A nanobody against a bacterial YbjN domain-containing protein

A tryptophan on a helix is the landmark of this site on the target, a bacterial YbjN domain-containing protein. Around it lie an acidic loop, a short strand and another helix with both small and charged residues. The binder is a nanobody of 113 residues. All structures, contacts and binding outcomes here are computed predictions, not measurements.

Target sequence: MNNLLWDLVAVTTTSWAADADSGVVWAGEFDGRRGVRLVQDCRDATTVWFETGDITLRFDAHLFGRTDDVDLQRRFLKFNHKSWPVAVSFDRREDVYLTGRIPAAAVDADMLGVIVGAIHDGVERLFPHCLAAARRGRETSR

Starting nanobody: QVQLQESGGGLVQPGGSLRLSCAASGTSSIISLMGWYRQAPGKERELVASIWKDYYPGYAESVEGRFTISRDNVKNTLYLQMNSLKPEDTAMYYCRDIARGSWGQGTQVTVSS

Structure prediction before any mutation:
């Protein structure tokens, strides 16, 4: 547990949620993680979760459910080739996430903003393709 | 109620440049989550560029490397610098306060020889 990093994350995300013009509609904690919920265009919103460690800050956001669409998976790999600080990955259930980690020592309030902005951008760029792939799957199985 | 007014559209030759502006009024604070959208005739409106606060501007694949979103927080104005314009960029361009769902009236960009 890195208490200084946790306090920075908590104060920063709280200040965003208190700002009515930020587009952040919620900040809080659950199960040892700090969350912030930012509105999106392509879907209602995205919740970004931060987990503070001794060496790294970890962050993730759920992008979509499991997909077997090969073209979509190739798009994820192409996104990852140039993306920072996030990449597309699967969790154990094979749900699709935008995830990353950076050194704890590199984190300040501006870096937290960069992380949230990068996740927002990744969701806007990728989520419509996830929906299109899901529609293709339903059409072929019907 | 936030009001958004776009300007800077026009007719330009392929390879040319334009800078769009979006002035925000009806709020004393900076609108943090803003985007530029475009709609060509017969097509759906699409997100072209977005920015949250001053962090991590994002772009559609079709414009990445050619367009730059920026903002002037003193003037409460959002910009879209459009370089290396192509006929495919011809559309009505709108700015949006994404958090509130507010739209501007739009400004026409036409790229043709």
């Amino acid at each position: 547990m890195n208490n200084l990093l946790w306090d920075l994350v908590a104060v920063t995300t709280t200040s965003w949620a208190a700002d009515a013009d930020s587009g952040v509609v919620w900040a809080g904690e659950f199960d040892g993680r700090r969350g912030v919920r930012l509105v999106q265009d392509c879907r209602d919103a995205t919740t970004v979760w931060f987990e503070t460690g001794d060496i790294t800050l970890r962050f993730d956001a759920h992008l979509f459910g499991r997909t077997d669409d090969v073209d979509l998976q190739r798009r994820f790999l192409k996104f990852n080739h140039k993306s920072w600080p996030v990449a597309v990955s699967f969790d154990r259930r094979e749900d699709v996430y935008l995830t990353g980690r950076i050194p704890a020592a590199a984190v300040d309030a501006d870096m937290l903003g960069v992380i949230v902005g990068a996740i927002h951008d990744g969701v806007e760029r990728l989520f419509p393709h996830c929906l299109a792939a899901a529609r293709r799957g339903r059409e072929t199985s019907r | 109620q936030v009001q958004l007014q776009e300007s800077g559209g026009g007719l330009v030759q392929p390879g040319g440049s334009l800078r769009l502006s979006c002035a925000a009024s009806g709020t004393s604070s900076i609108i943090s989550l803003m985007g530029w959208y475009r709609q060509a005739p017969g097509k759906e409106r699409e997100l072209v560029a977005s920015i949250w606060k001053d962090y991590y501007p994002g772009y559609a694949e079709s414009v990445e490397g050619r367009f730059t979103i920026s903002r002037d927080n003193v003037k409460n104005t959002l910009y879209l610098q459009m370089n290396s314009l192509k006929p495919e960029d011809t559309a009505m361009y709108y700015c949006r306060d994404i958090a509130r769902g507010s739209w501007g009236q739009g400004t026409q960009v036409t790229v043709s020889s």

Residues are numbered sequentially along each chain, without an antibody numbering scheme. Each round makes one or more swaps in the nanobody and compares the result with the reference, the best design so far.

Q: Y59 in CDR2 only grazes target D121 and R125. What does Y59S do to the starting design?

A: The variant ranks about level, and the reference stays. Serine grazes the same residues, so the ring probably contributes little here.

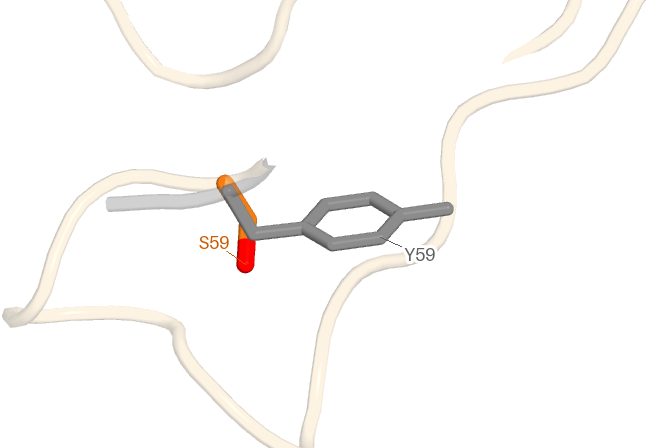
Y59S, with no target residue near enough to draw; in close-ups the old side chain is gray, the new one orange and target residues blue. Here and below, any dashes link polar atoms that lie close in one sampled model; the text follows the consensus of the predictions, so the two can differ.

Q: W52 in CDR2 nestles against target W16, V24, L38, G113 and V116 and hydrogen-bonds to the backbone of target S22. How does W52I fare?

A: It ranks far lower, has no reliable predicted binding arrangement, and is dropped. Isoleucine is hydrophobic too, but likely cannot fill the space of the broad indole ring, and its side chain cannot donate a hydrogen bond.

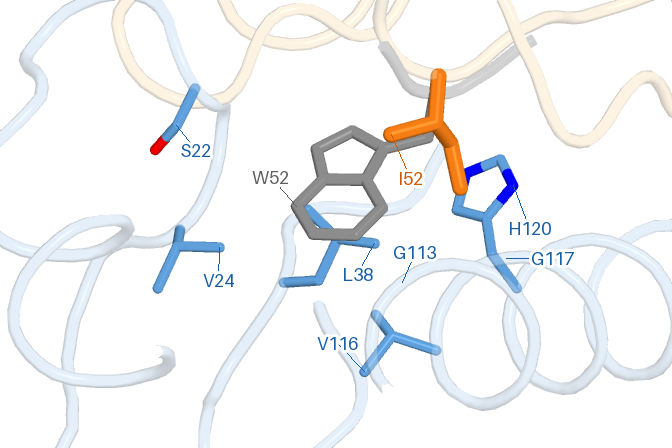
W52I laid onto the earlier design's pose, with target S22, V24, L38, G113 and V116 among the residues drawn.

Q: S32 in CDR1 hydrogen-bonds to the backbone of target D21 and touches target S22. Y56 in CDR2 lies against target G117, A118 and D121 and hydrogen-bonds to the backbone of target W84. What follows from S32R with Y56H?

A: The pair ranks far lower and is discarded, with its placement on the target uncertain. Arginine may crowd the loop, or histidine may cover the helix less well than tyrosine. This round cannot separate the two.

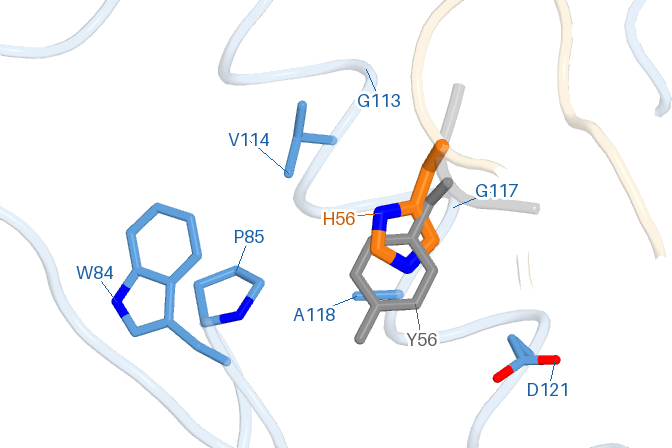
Y56H near target W84, G117, A118 and D121.

Q: Y55 in CDR2 rests on target D110, G113 and V114 and hydrogen-bonds to that aspartate. What happens with Y55E?

A: The design falls far lower in rank, so tyrosine stays. No dependable complex is predicted. A likely cause is repulsion between the new glutamate and target D110.

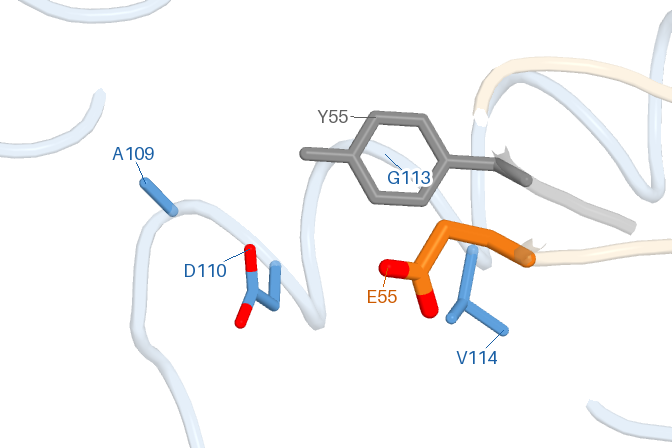
Y55E with target A109, D110, G113 and V114.

Q: S50 in CDR2 only brushes target H120, while Y56 covers target G117, A118 and D121 and bonds to the W84 backbone. Where does S50Y with Y56E rank?

A: Far lower, without a trustworthy docked structure, and neither swap is kept. Tyrosine may be too bulky at 50, and glutamate at 56 would bring a negative charge close to target D121. Either or both could be responsible.

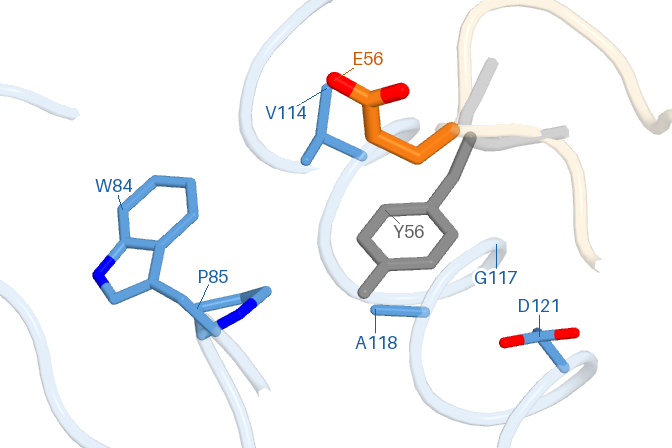
Y56E laid onto the earlier design's pose, near target W84, V114, G117, A118 and D121.

Q: A99 in CDR3 makes slight contact with target G23 and V39. What is the effect of A99E?

A: This swap ranks far lower and is set aside. The modelled binding position is unreliable, but the neighborhood suggests a reason: glutamate adds bulk and negative charge beside the loop carrying target D21. A residue with little contact may still have little room to change.

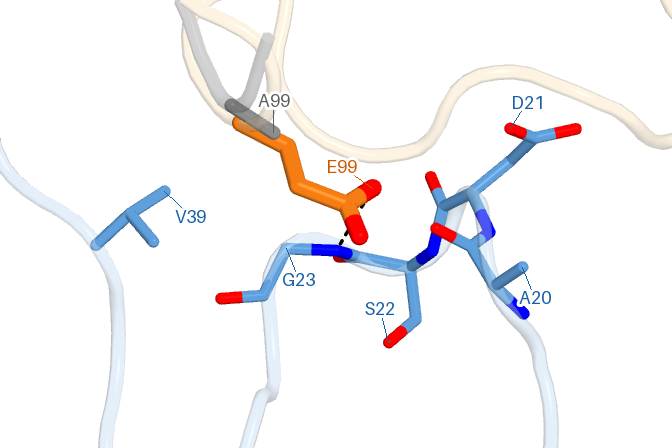
A99E with target A20, D21, S22, G23 and V39.

Q: I98 in CDR3 leans on target D41. How does I98Y compare?

A: It ranks higher and becomes the reference. Tyrosine keeps the contact with target D41 and reaches target H120, plausibly because its ring spans a gap that isoleucine cannot. Elsewhere, nanobody S50 gains a hydrogen bond to target D121, nanobody L33 shifts from target V39 to L38, and nanobody Y37 loses its hydrogen bond to target D41.

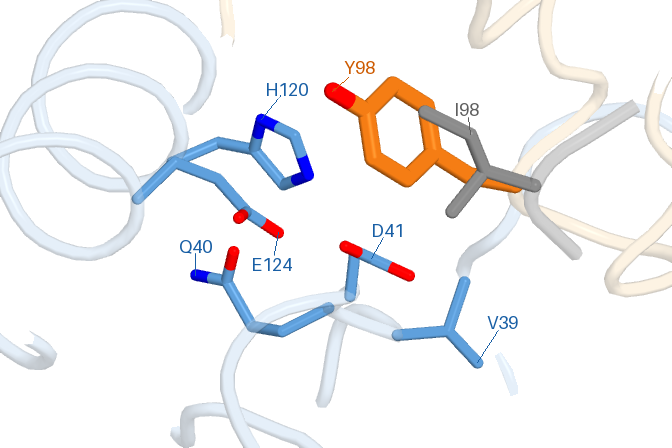
I98Y with target V39, Q40, D41, H120 and E124.

Q: I30 in CDR1 sits at the fringe of the interface, just brushing target D21. What does I30V do?

A: The rank is essentially unchanged, and the swap is not carried forward. Valine makes the same faint contact, so the lost carbon seems unimportant. Nanobody Y98 also touches target E124 in this model, with no evident benefit.

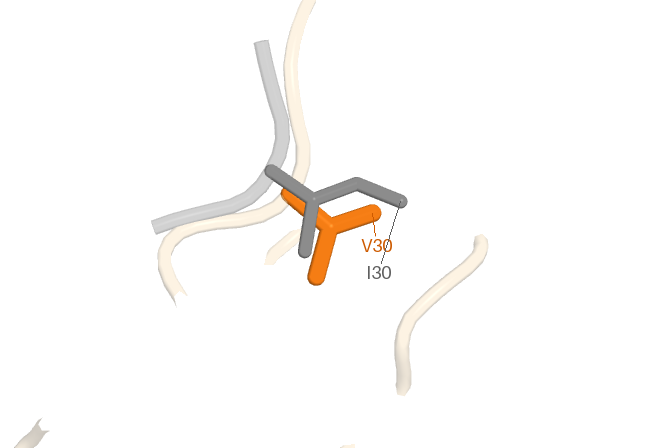
I30V, with no target residue close enough to be drawn.

Q: L33 in CDR1 is tucked against target L38 and H120. What comes of L33E?

A: The variant ranks far lower, with no well-defined complex, and leucine stays. This spot probably suits a nonpolar side chain. A carboxylate pressed against target L38 would give up contact with water for little in return.

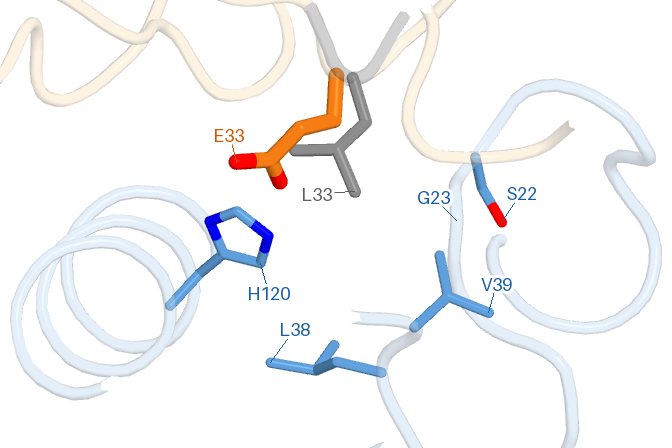
L33E with target S22, G23, L38, V39 and H120.

Q: I31 in CDR1 makes only glancing contact with target D21. Where does I31S land?

A: Far higher, and it joins I98Y in the new reference. Serine sits closely against target D21, and a small polar residue may suit that acidic loop better than a branched hydrophobic one. Nanobody Y37 gains a hydrogen bond to target E124, which Y98 now touches too. However, nanobody S29 and Y55 lose their hydrogen bonds to target D21 and D110 respectively, so the contacts only partly explain the size of the gain.

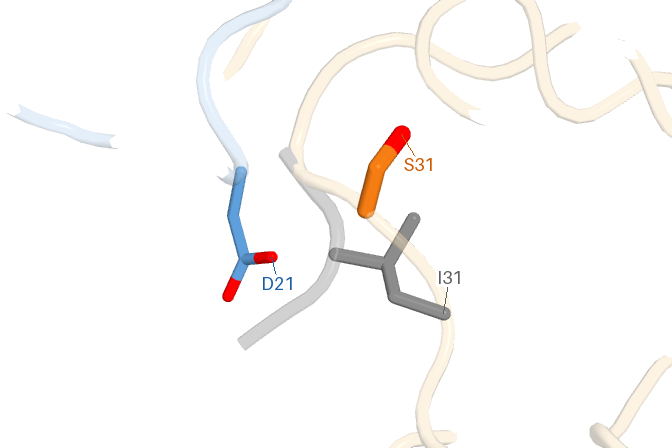
I31S beside target D21.

Q: In this reference, Y55 lies on target D110, G113 and V114. What is the result of Y55K?

A: The two designs rank about equally, so the reference is retained. Lysine trades the ring's contacts for a salt bridge to target D110, which nanobody Y56 now hydrogen-bonds to as well. The exchange seems to break even. Together with Y55E, this suggests that position 55 tolerates a positive charge but not a negative one.

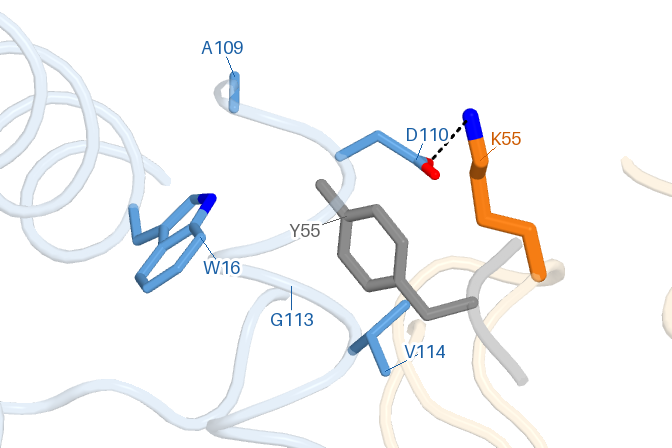
Y55K with target W16, A109, D110, G113 and V114.

Q: L33 contacts target L38 and H120, and Y98 contacts target D41, H120 and E124. How do L33A and Y98H fare together?

A: They rank lower and are not kept. Alanine loses target L38 and hardly reaches H120. Histidine still touches target D41 and E124 and hydrogen-bonds to H120. Lost hydrophobic contact at 33 is a plausible cause, but both side chains shrink, and neither swap is tested alone.

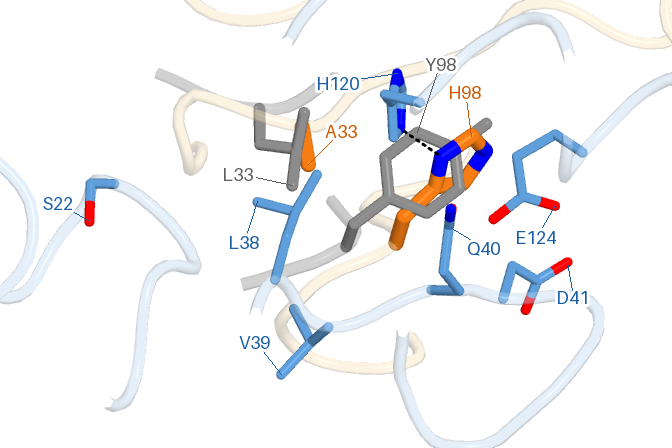
Y98H and L33A near target L38, V39, D41, H120 and E124.

Q: S32 shares a backbone-to-backbone hydrogen bond with target D21, and Y55 rests on target D110, G113 and V114. What about S32R with Y55K?

A: The combination ranks lower, leaving the reference as it is. Arginine keeps the backbone bond and forms a salt bridge to target D19, while lysine pairs with target D110. Yet nanobody W52 loses target V24 and L38, and nanobody L33 also loses target L38. Since Y55K alone makes little difference to this same reference, suspicion falls on S32R, whose bulk may disturb the hydrophobic contacts nearby.

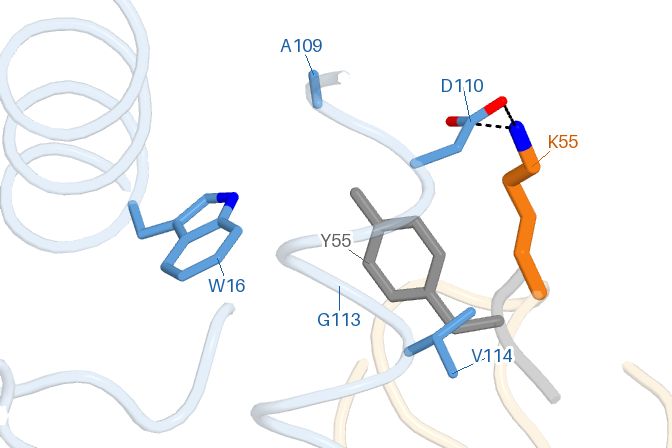
Y55K with target W16, A109, D110, G113 and V114.

Q: L33 lies against target L38 and H120. How does L33H do?

A: It ranks far lower and is dropped. Histidine keeps both contacts, adds target V39 and hydrogen-bonds to target H120, so the contacts do not explain the fall. One possibility, consistent with the glutamate result, is that burying a polar group here costs more than a hydrogen bond repays.

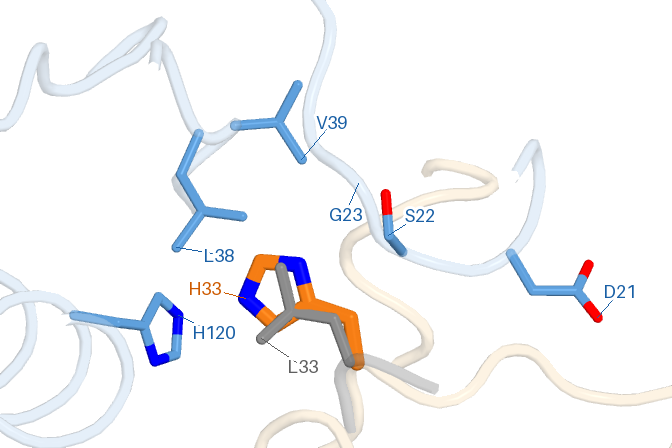
L33H near target S22, L38, V39 and H120.

Q: In CDR2, K53 touches target W16 and forms a salt bridge with target D19, while P57 has no lasting contact with the target. What do K53F and P57T bring?

A: The pair ranks higher, and both swaps enter the reference. Phenylalanine gives up the lysine's contacts and settles on target S22, while threonine stays clear of the target. Nanobody Y55 now lies against target W16 and hydrogen-bonds to it, though it loses target V114. The new ring, the removal of proline or both may let the loop seat differently, and neither can be credited alone.

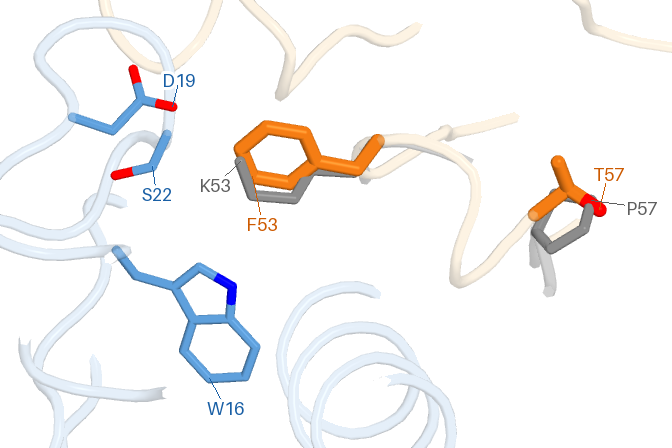
K53F and P57T with target W16, D19 and S22.

Q: Y56 now covers target V114, G117, A118 and D121. What does Y56E do on its own?

A: The design ranks far lower, and tyrosine remains. Glutamate still touches target V114, G117 and A118 but loses D121, which probably repels it. Tyrosine's broad ring likely also suits the flat surface left by glycine and alanine. That fits both earlier paired swaps at 56, without clearing their partners.

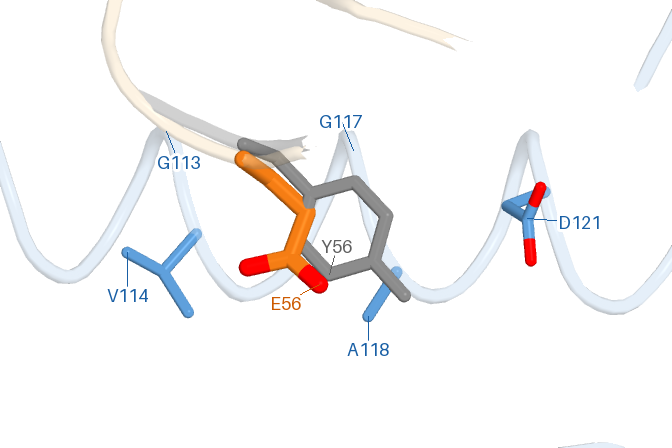
Y56E with target G113, V114, G117, A118 and D121.

The best design overall is the reference from round 15, carrying I31S, K53F, P57T and I98Y. It ranks far higher than the start, and its interface is predicted with confidence.

Final nanobody: QVQLQESGGGLVQPGGSLRLSCAASGTSSISSLMGWYRQAPGKERELVASIWFDYYTGYAESVEGRFTISRDNVKNTLYLQMNSLKPEDTAMYYCRDYARGSWGQGTQVTVSS

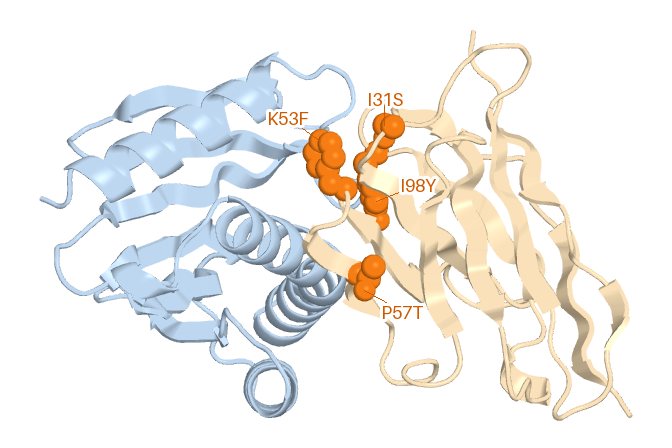
The whole final complex, with the target pale blue, the nanobody pale orange and the side chains that differ from the start as orange spheres.

What the predictions favor against this target is an aromatic and hydrophobic center. Keep nanobody W52 against target W16, V24, L38, G113 and V116, Y56 along the helix from target V114 to D121, and leucine at 33 beside target H120. Tyrosine at 98 is preferred to isoleucine and spans target D41, H120 and E124. Position 55 accepts tyrosine or lysine near target D110, and F53 with T57 is favored as a pair.

Beside the loop carrying target D21, the predictions favor small residues, with serine at nanobody positions 31 and 32 and alanine at 99. The final model also has salt bridges from nanobody R96 to target D41, R100 to target D21 and E61 to target K82, although no round tests them. Positions 30 and 59 tolerate the smaller residues tried.

The predictions argue against glutamate at 33, 55, 56 or 99 on this largely acidic site, against histidine at 33, isoleucine at 52 and probably arginine at 32. An added salt bridge or hydrogen bond does not by itself mean stronger predicted binding, so preserve the fit of the hydrophobic center first.